Fitting an antibody to a TusA family sulfurtransferase

How does a binder hold a surface where greasy and charged side chains sit side by side? This site, on a TusA family sulfurtransferase from Thermoprotei, centers on a helix that mixes valines with acidic and basic residues, flanked by a proline-containing loop and a strand. Covering its nonpolar parts risks cutting nearby charges off from water without giving them partners.

The target sequence is: MVVIDLRFREPGCSSHPVTKLSRVLKEFKGSEAVILVNPEDIPVKVLEVLIDRHGFKVVSVEEDLGYVKVFIRRV

The binder is an antibody Fv that starts as: VH: EVQLVESGGGLVQPGGSLRLSCAASGFTLSSYFMHWVRQAPGKGLEWVASIHSSYGAESYADSVKGRFTISADTSKNTAYLQMNSLRAEDTAVYYCARDLPNYSYRDDIGFDYWGQGTLVTVSS VL: DIQMTQSPSSLSASVGDRVTITCRASQSIGNRLAWYQQKPGKAPKLLIYSASSLQSGVPSRFSGSRSGTDFTLTISSLQPEDFATYYCQQKNNSKYTFGQGTKVEIK

Residues are numbered sequentially along each chain, not by an antibody scheme. Binder residues carry VH or VL, and all others belong to the target. Every structure and change in binding here is a computed prediction, not an observation. The starting design serves as the running best until a mutant outranks it.

Does swapping VH serine 59 to lysine and VH asparagine 102 to phenylalanine undermine the running best? VH Ser59 grazes Val49, while VH Asn102 makes a backbone-to-backbone hydrogen bond with Val44. Yes, predicted binding weakens. The mutant cannot be placed reliably on the target, so contacts offer no explanation and neither swap can be singled out.

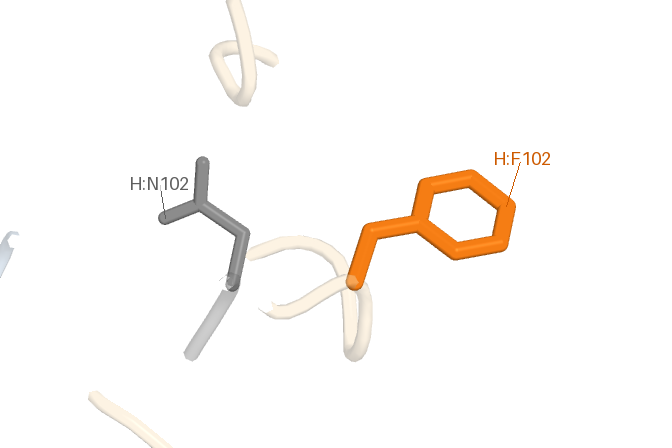
VH asparagine 102 to phenylalanine, with the old side chain gray and the new one orange; target residues, blue in these close-ups, are too distant to appear. Only one of the repeated predictions is pictured each time, with dashes for its possible hydrogen bonds; the discussion ignores those that don't recur across predictions.

Does VH aspartate 107 to proline, at a CDR-H3 position with no lasting target contact, leave binding intact? No, it is predicted to impair it. The proline makes no steady contact either, but VH Ser104 loses its hydrogen bond to Glu63 and VH Tyr105 leaves Val44. Proline restricts the backbone and probably bends the loop away from those partners.

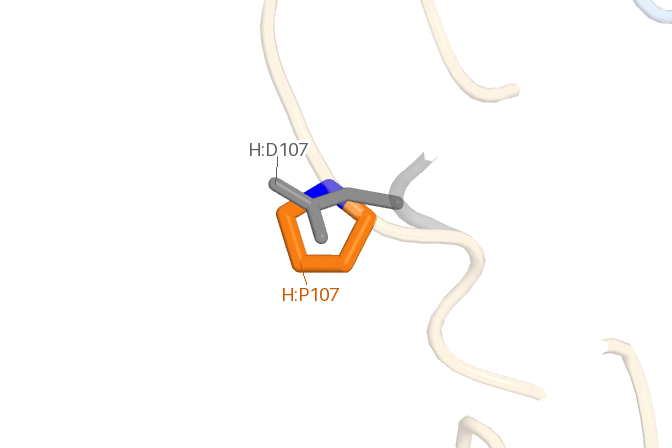
VH aspartate 107 to proline, with no target residue near enough to draw.

VH Ala57 in CDR-H2 rests against Val46 and Val49. If the running best acquires VH alanine 57 to threonine, which way does binding move? Downward, the model suggests. Threonine touches Val49 and Leu50 instead, and although VH Glu58 gains a salt bridge to Arg53, VH Gly56 loses its backbone hydrogen bond there. The branched side chain may be too bulky to sit so close to the helix.

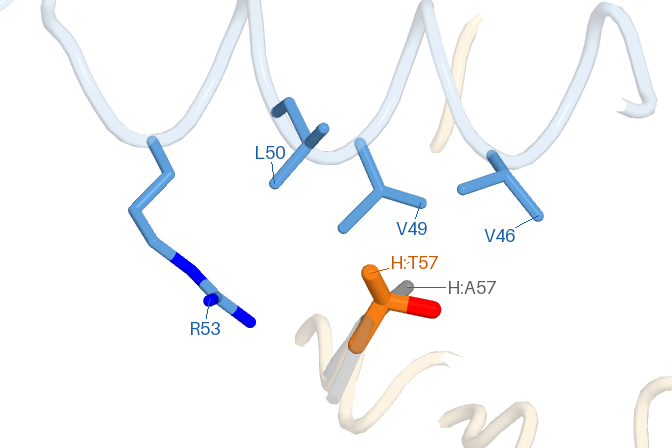
VH alanine 57 to threonine beside Val46, Val49, Leu50 and Arg53.

Does VL serine 94 to threonine make the association less stable? This CDR-L3 serine only skims Lys45, Glu48, Val49 and Asp52. No, the modelled association becomes more stable, and this mutant becomes the running best. Threonine settles against Glu48 and Val49 and hydrogen-bonds to Asp52. A methyl beside a hydroxyl seems to suit this partly greasy, partly acidic patch.

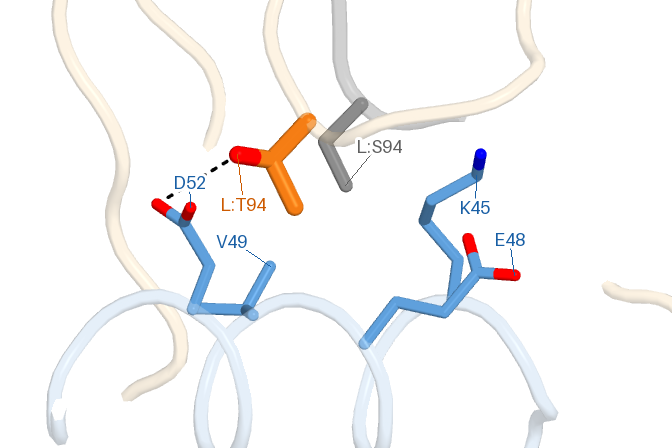
VL serine 94 to threonine among Lys45, Glu48, Val49 and Asp52.

Imagine a mutant differing only by VH tyrosine 103 to threonine, replacing a ring that lies over Glu40, Ile42 and Pro43. How does its affinity compare? Predicted affinity is lower. Threonine merely brushes Pro39, and the backbone hydrogen bonds from VH Asn102 to Val44 and VH Tyr105 to Glu63 disappear. The shorter side chain probably covers too little of the target loop to steady its neighbors.

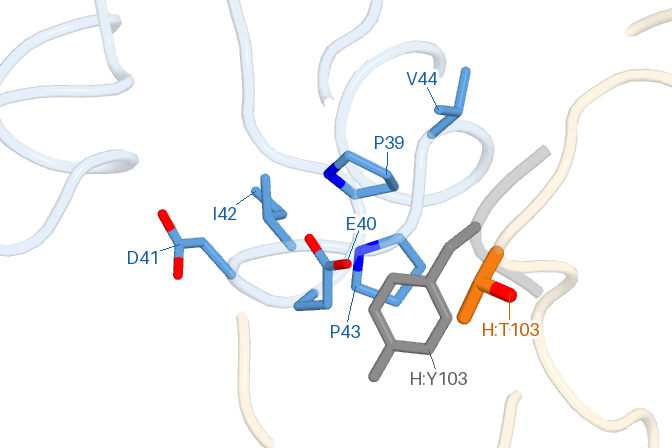
VH tyrosine 103 to threonine along the stretch from Pro39 to Val44.

Do VH tyrosine 55 to arginine and VL threonine 94 to isoleucine undermine the running best? The tyrosine covers Val18, Pro43 and Val46, and the threonine meets Glu48 and Val49 while bonding to Asp52. Yes, predicted binding falls sharply. Arginine keeps only Val46, and isoleucine stays in contact but has no hydroxyl for Asp52. Either the lost nonpolar cover or the lost hydrogen bond could be responsible.

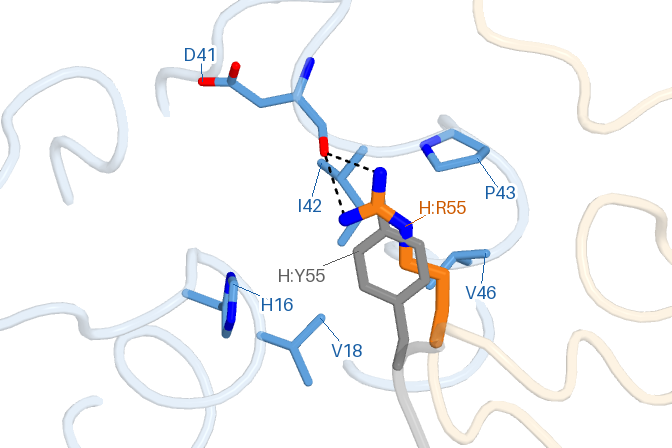
VH tyrosine 55 to arginine near Val18, Pro43 and Val46.

Do VH tyrosine 105 to asparagine and VH aspartate 108 to arginine leave binding intact? The tyrosine lies against Val44, Glu48 and Val61, with a backbone hydrogen bond to Glu63, while the aspartate hardly reaches Lys45. Yes, and predicted binding improves, so both swaps carry forward. VH Asn105 has no steady contact, but the binder shifts: VH Arg108 makes a backbone hydrogen bond to Lys45, and VH Asp99 forms a salt bridge with that lysine. In the new pose, VH Arg106 and VL Lys91 pair with Glu48, and the backbone bond to Val44 passes from VH Asn102 to VH Tyr103. The gain may come from this rearrangement as a whole.

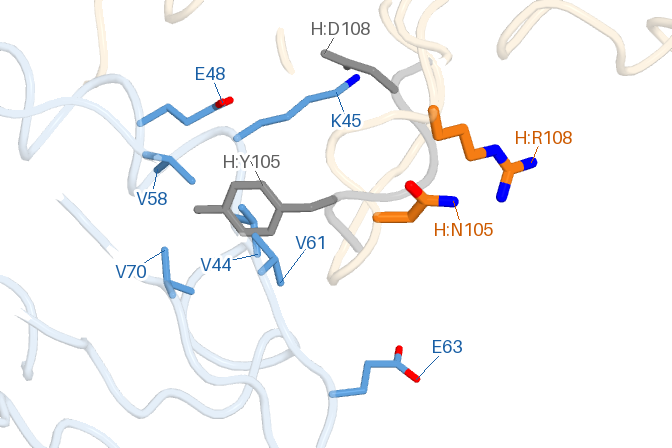
VH tyrosine 105 to asparagine and VH aspartate 108 to arginine near Val44, Lys45, Glu48, Val61 and Glu63.

If the running best acquires VH tyrosine 103 to valine and VH arginine 106 to leucine, where does binding go? Besides bonding to Val44, the tyrosine touches Pro39 and Glu40. The arginine pairs with Glu48, lies along Val58 and Val61, and hydrogen-bonds to the Val59 backbone. Predicted binding stays about flat, and the swaps are not kept. Valine only grazes Val44, but leucine nestles among Val44, Lys45, Glu48, Val58 and Val61, so nonpolar contact may offset the lost polar bonds.

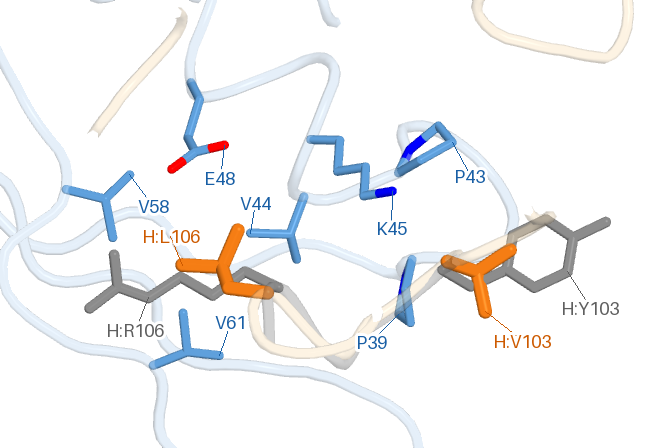
VH tyrosine 103 to valine and VH arginine 106 to leucine near Pro39, Val44, Glu48, Val58 and Val61.

Do VH phenylalanine 33 to tryptophan and VH arginine 106 to asparagine destabilize the association? The CDR-H1 phenylalanine sits against Lys45, Val46 and Val49, and the arginine spans Glu48 and the strand. Yes, the computed association is much less stable. Tryptophan keeps the same partners, while asparagine reaches only Val44 and Val61, and the bonds from VH Tyr103 to Val44 and VH Ser104 to Glu63 vanish. Asparagine offers neither arginine's charge nor leucine's greasy surface, though the larger ring may also contribute.

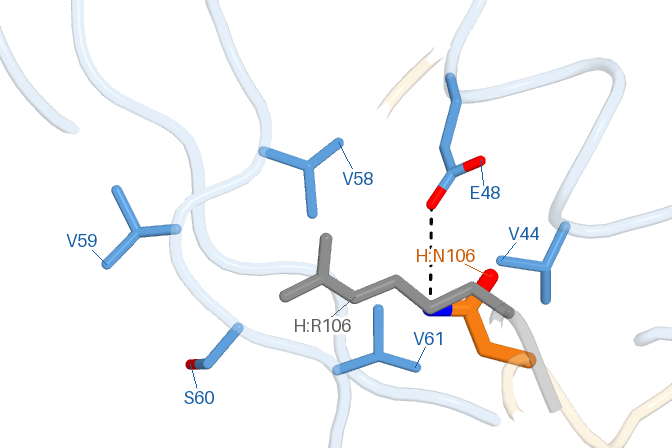
VH arginine 106 to asparagine near Val44, Glu48, Val58 and Val61.

Imagine changing only VH asparagine 102 to glutamate, where the asparagine now leans on Lys45. How does affinity compare? It is predicted to be roughly unchanged, so the running best stands. Glutamate keeps that contact and hydrogen-bonds to the Lys45 backbone, a gain perhaps cancelled by the cost of pulling a charge out of water.

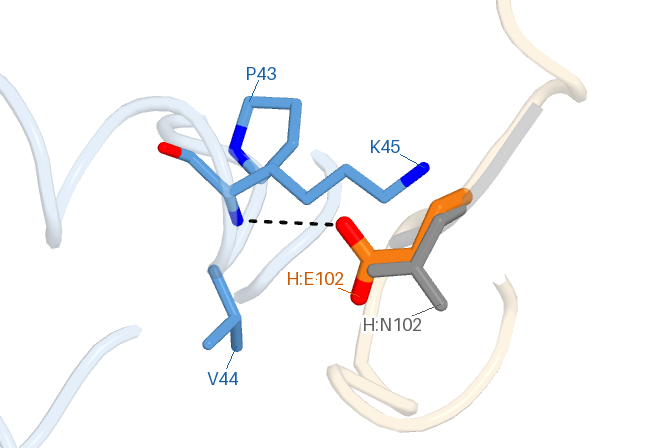
VH asparagine 102 to glutamate beside Pro43, Val44 and Lys45.

Do VH glycine 56 to glutamate and VH asparagine 102 to glutamine undermine the running best? The glycine's backbone bonds to Arg53, and the asparagine touches Lys45. No, the mutant keeps pace in the prediction without taking over. Both contacts survive, plausibly because one needs only backbone and the other passes to a similar amide.

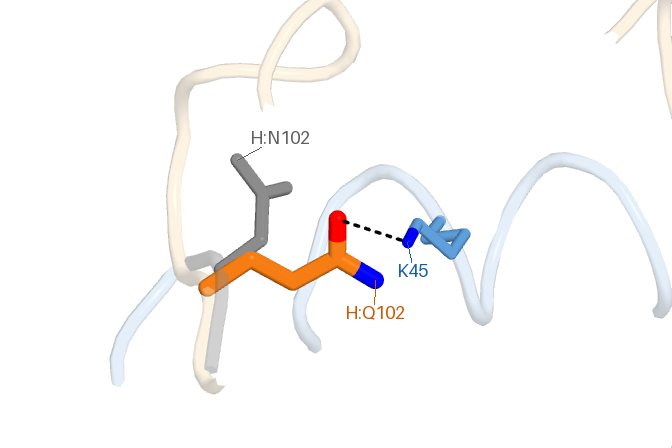
VH asparagine 102 to glutamine next to Lys45.

Does binding survive VH tyrosine 55 to leucine, asparagine 102 to glycine, tyrosine 103 to lysine and isoleucine 109 to glycine? VH Tyr55 now covers Asp41, Ile42, Pro43 and Val46 and hydrogen-bonds to the Asp41 backbone. VH Tyr103 holds Pro39, Glu40 and Val44, VH Asn102 touches Lys45, and VH Ile109 skims it. No, predicted binding is badly impaired, and no trustworthy pose emerges. Removing rings while adding flexible glycines may loosen the loops, but the cause cannot be isolated.

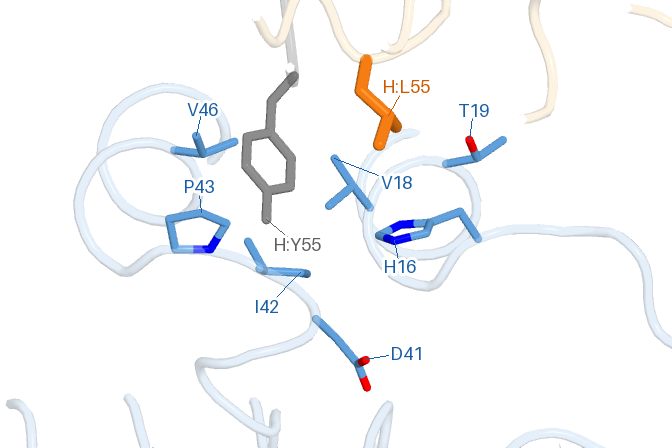
VH tyrosine 55 to leucine near Val18, Asp41, Ile42, Pro43 and Val46.

Suppose the running best acquires VH glutamate 58 to aspartate and VL lysine 91 to tyrosine: which way does binding move? The glutamate grazes Val49 and Arg53, while the lysine pairs with Glu48. Steeply downward, by prediction. Aspartate gains a salt bridge to Arg53, but tyrosine trades the Glu48 pairing for a backbone hydrogen bond to Lys45. VH Tyr55 and VH Tyr103 also lose their bonds to the target backbone. Losing the lysine is a plausible cause, though it is not tested alone.

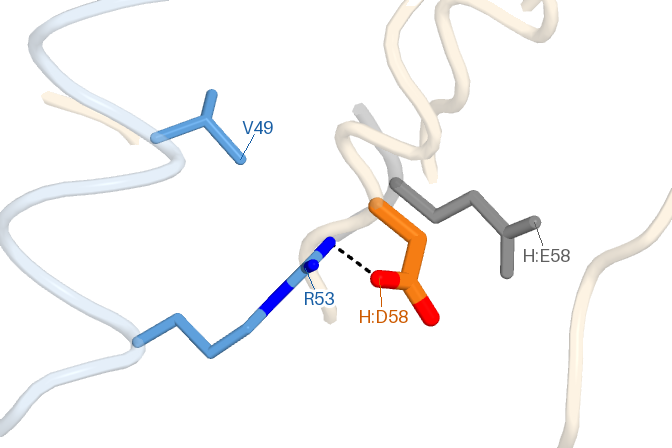
VH glutamate 58 to aspartate beside Val49 and Arg53.

Is the association less stable with VH tyrosine 55 to threonine, VH leucine 100 to valine, VH arginine 106 to histidine and VL threonine 94 to tyrosine? In order, the old residues cover Asp41 to Pro43 and Val46, skim Lys45, link Glu48 to the strand, and rest on Glu48, Val49 and Asp52. Yes, it is predicted to be far less stable. With several anchors altered and no dependable pose, the loss cannot be traced to one swap.

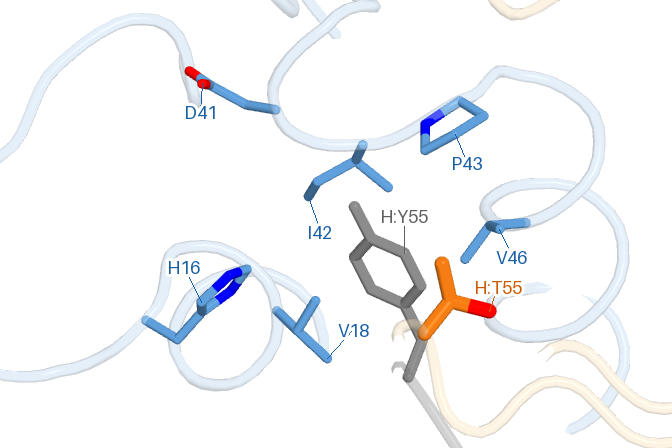
VH tyrosine 55 to threonine, overlaid on the earlier pose near Asp41, Ile42, Pro43 and Val46.

Imagine a mutant with VH phenylalanine 33 to tryptophan, VH glycine 56 to leucine, VH arginine 106 to tryptophan and VL lysine 91 to asparagine. The phenylalanine covers Lys45, Val46 and Val49, the glycine bonds to Arg53, and both basic residues pair with Glu48. How does affinity compare? Modelled affinity is far lower. VH Trp33 and VH Leu56 keep the old contacts and VH Trp106 touches Val44, Val58 and Val61, but both salt bridges to Glu48 are gone. Leaving that acid unpartnered may be costly. VH Tyr103 and VH Ser104 also lose their hydrogen bonds, as in the other mutant with VH Trp33, so that ring remains suspect.

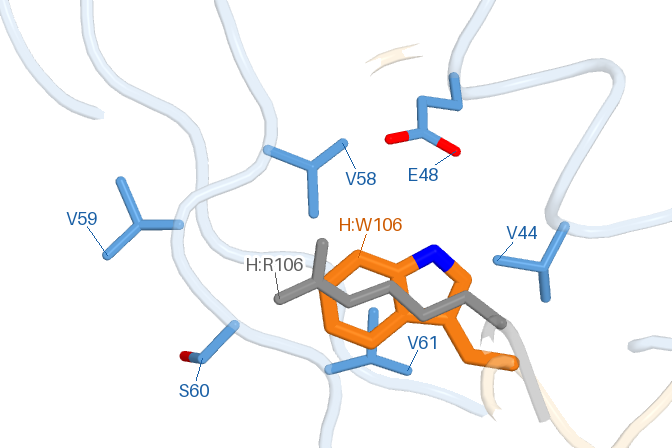
VH arginine 106 to tryptophan near Val44, Glu48, Val58 and Val61.

Do VH tyrosine 55 to glycine and VH serine 104 to tyrosine undermine the running best? The tyrosine covers Asp41 to Pro43 and Val46, while the serine touches Pro39 and bonds to Glu63. Yes, severely, according to the model, which finds no convincing pose. Glycine removes a broad contact surface and the new ring may crowd Pro39, but neither explanation can be checked against contacts.

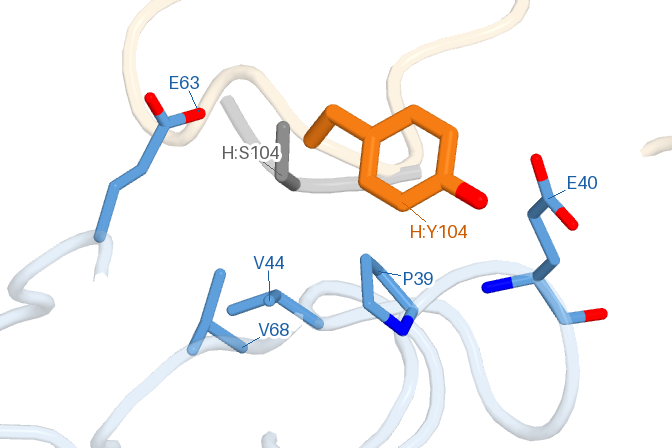
VH serine 104 to tyrosine, overlaid on the earlier pose near Pro39, Glu63 and Val68.

Do VH glutamate 58 to aspartate, asparagine 102 to glutamate, tyrosine 103 to leucine and serine 104 to arginine leave binding intact? In order, the old residues graze Val49 and Arg53, touch Lys45, hold Pro39, Glu40 and Val44, and contact Pro39 and Glu63. Yes, and predicted binding strengthens, making this the running best. VH Asp58 forms a salt bridge with Arg53, while VH Glu102 makes only glancing contact. VH Leu103 keeps the Val44 backbone bond and covers Pro39, Glu40 and Pro43, and VH Arg104 extends along Pro39, Glu63 and Val68. Charge pairing and broader contact probably share the credit.

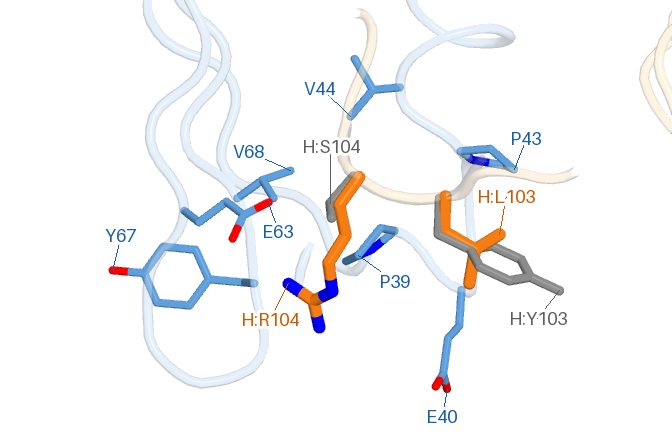
VH tyrosine 103 to leucine and VH serine 104 to arginine near Pro39, Glu40, Pro43, Glu63 and Val68.

If the running best acquires VH aspartate 58 to glycine, replacing a partner of Arg53, which way does binding move? Downward, most likely, in the model. Glycine hardly contacts Val49 or Arg53, and the salt bridge is gone. This single swap suggests that the aspartate contributes in its own right.

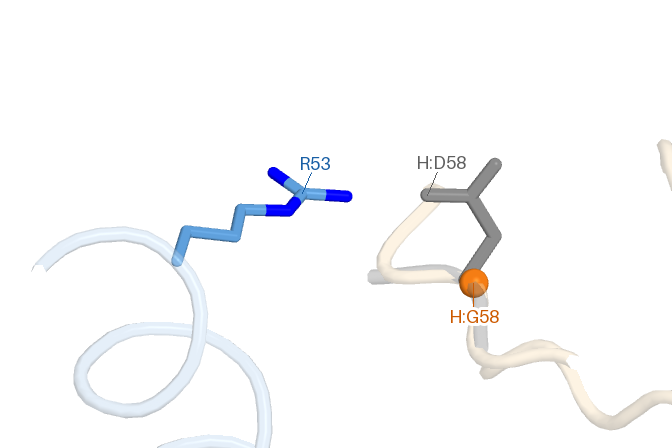
VH aspartate 58 to glycine beside Arg53.

The best design overall carries VH Asp58, Glu102, Leu103, Arg104, Asn105 and Arg108, together with VL Thr94. It is predicted to bind far better than the start, with a confidently modelled interface.

Its sequence is: VH: EVQLVESGGGLVQPGGSLRLSCAASGFTLSSYFMHWVRQAPGKGLEWVASIHSSYGADSYADSVKGRFTISADTSKNTAYLQMNSLRAEDTAVYYCARDLPELRNRDRIGFDYWGQGTLVTVSS VL: DIQMTQSPSSLSASVGDRVTITCRASQSIGNRLAWYQQKPGKAPKLLIYSASSLQSGVPSRFSGSRSGTDFTLTISSLQPEDFATYYCQQKNNTKYTFGQGTKVEIK

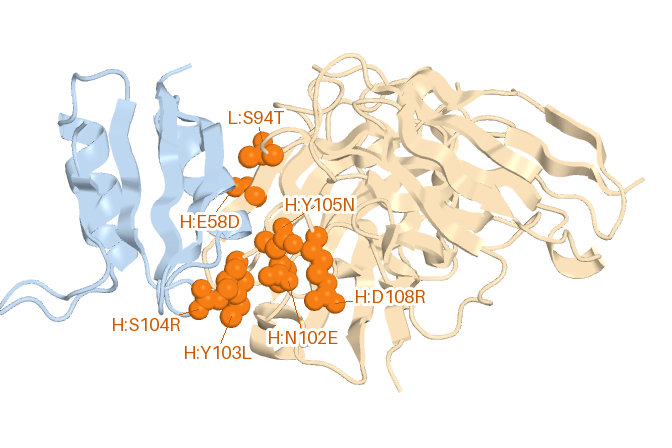
The final complex, with the target pale blue, the binder pale orange and side chains that differ from the start as orange spheres.

What does this target want from a binder? The predictions favor close nonpolar cover for its valines and prolines: VH Phe33 and a small VH Ala57 against the helix, VH Tyr55 over Val18, Pro43 and Val46, and leucine or tyrosine at VH 103, whose backbone bonds to Val44. Around these they favor matched charges, with VH Asp58 for Arg53, VH Asp99 for Lys45, and VL Lys91 and VH Arg106 for Glu48, although leucine at VH 106 is tolerated in one pairing. VL Thr94 suits the patch by Val49 and Asp52, VH Arg104 reaches toward Glu63, and VH 102 accepts several polar side chains.

The predictions disfavor proline at VH 107, threonine at VH 57 or 103, and glycine at VH 58. Every mutant that replaces VH Tyr55, VH Phe33 or VL Lys91 is also predicted to bind far worse, but each carries other swaps, so those warnings are less certain.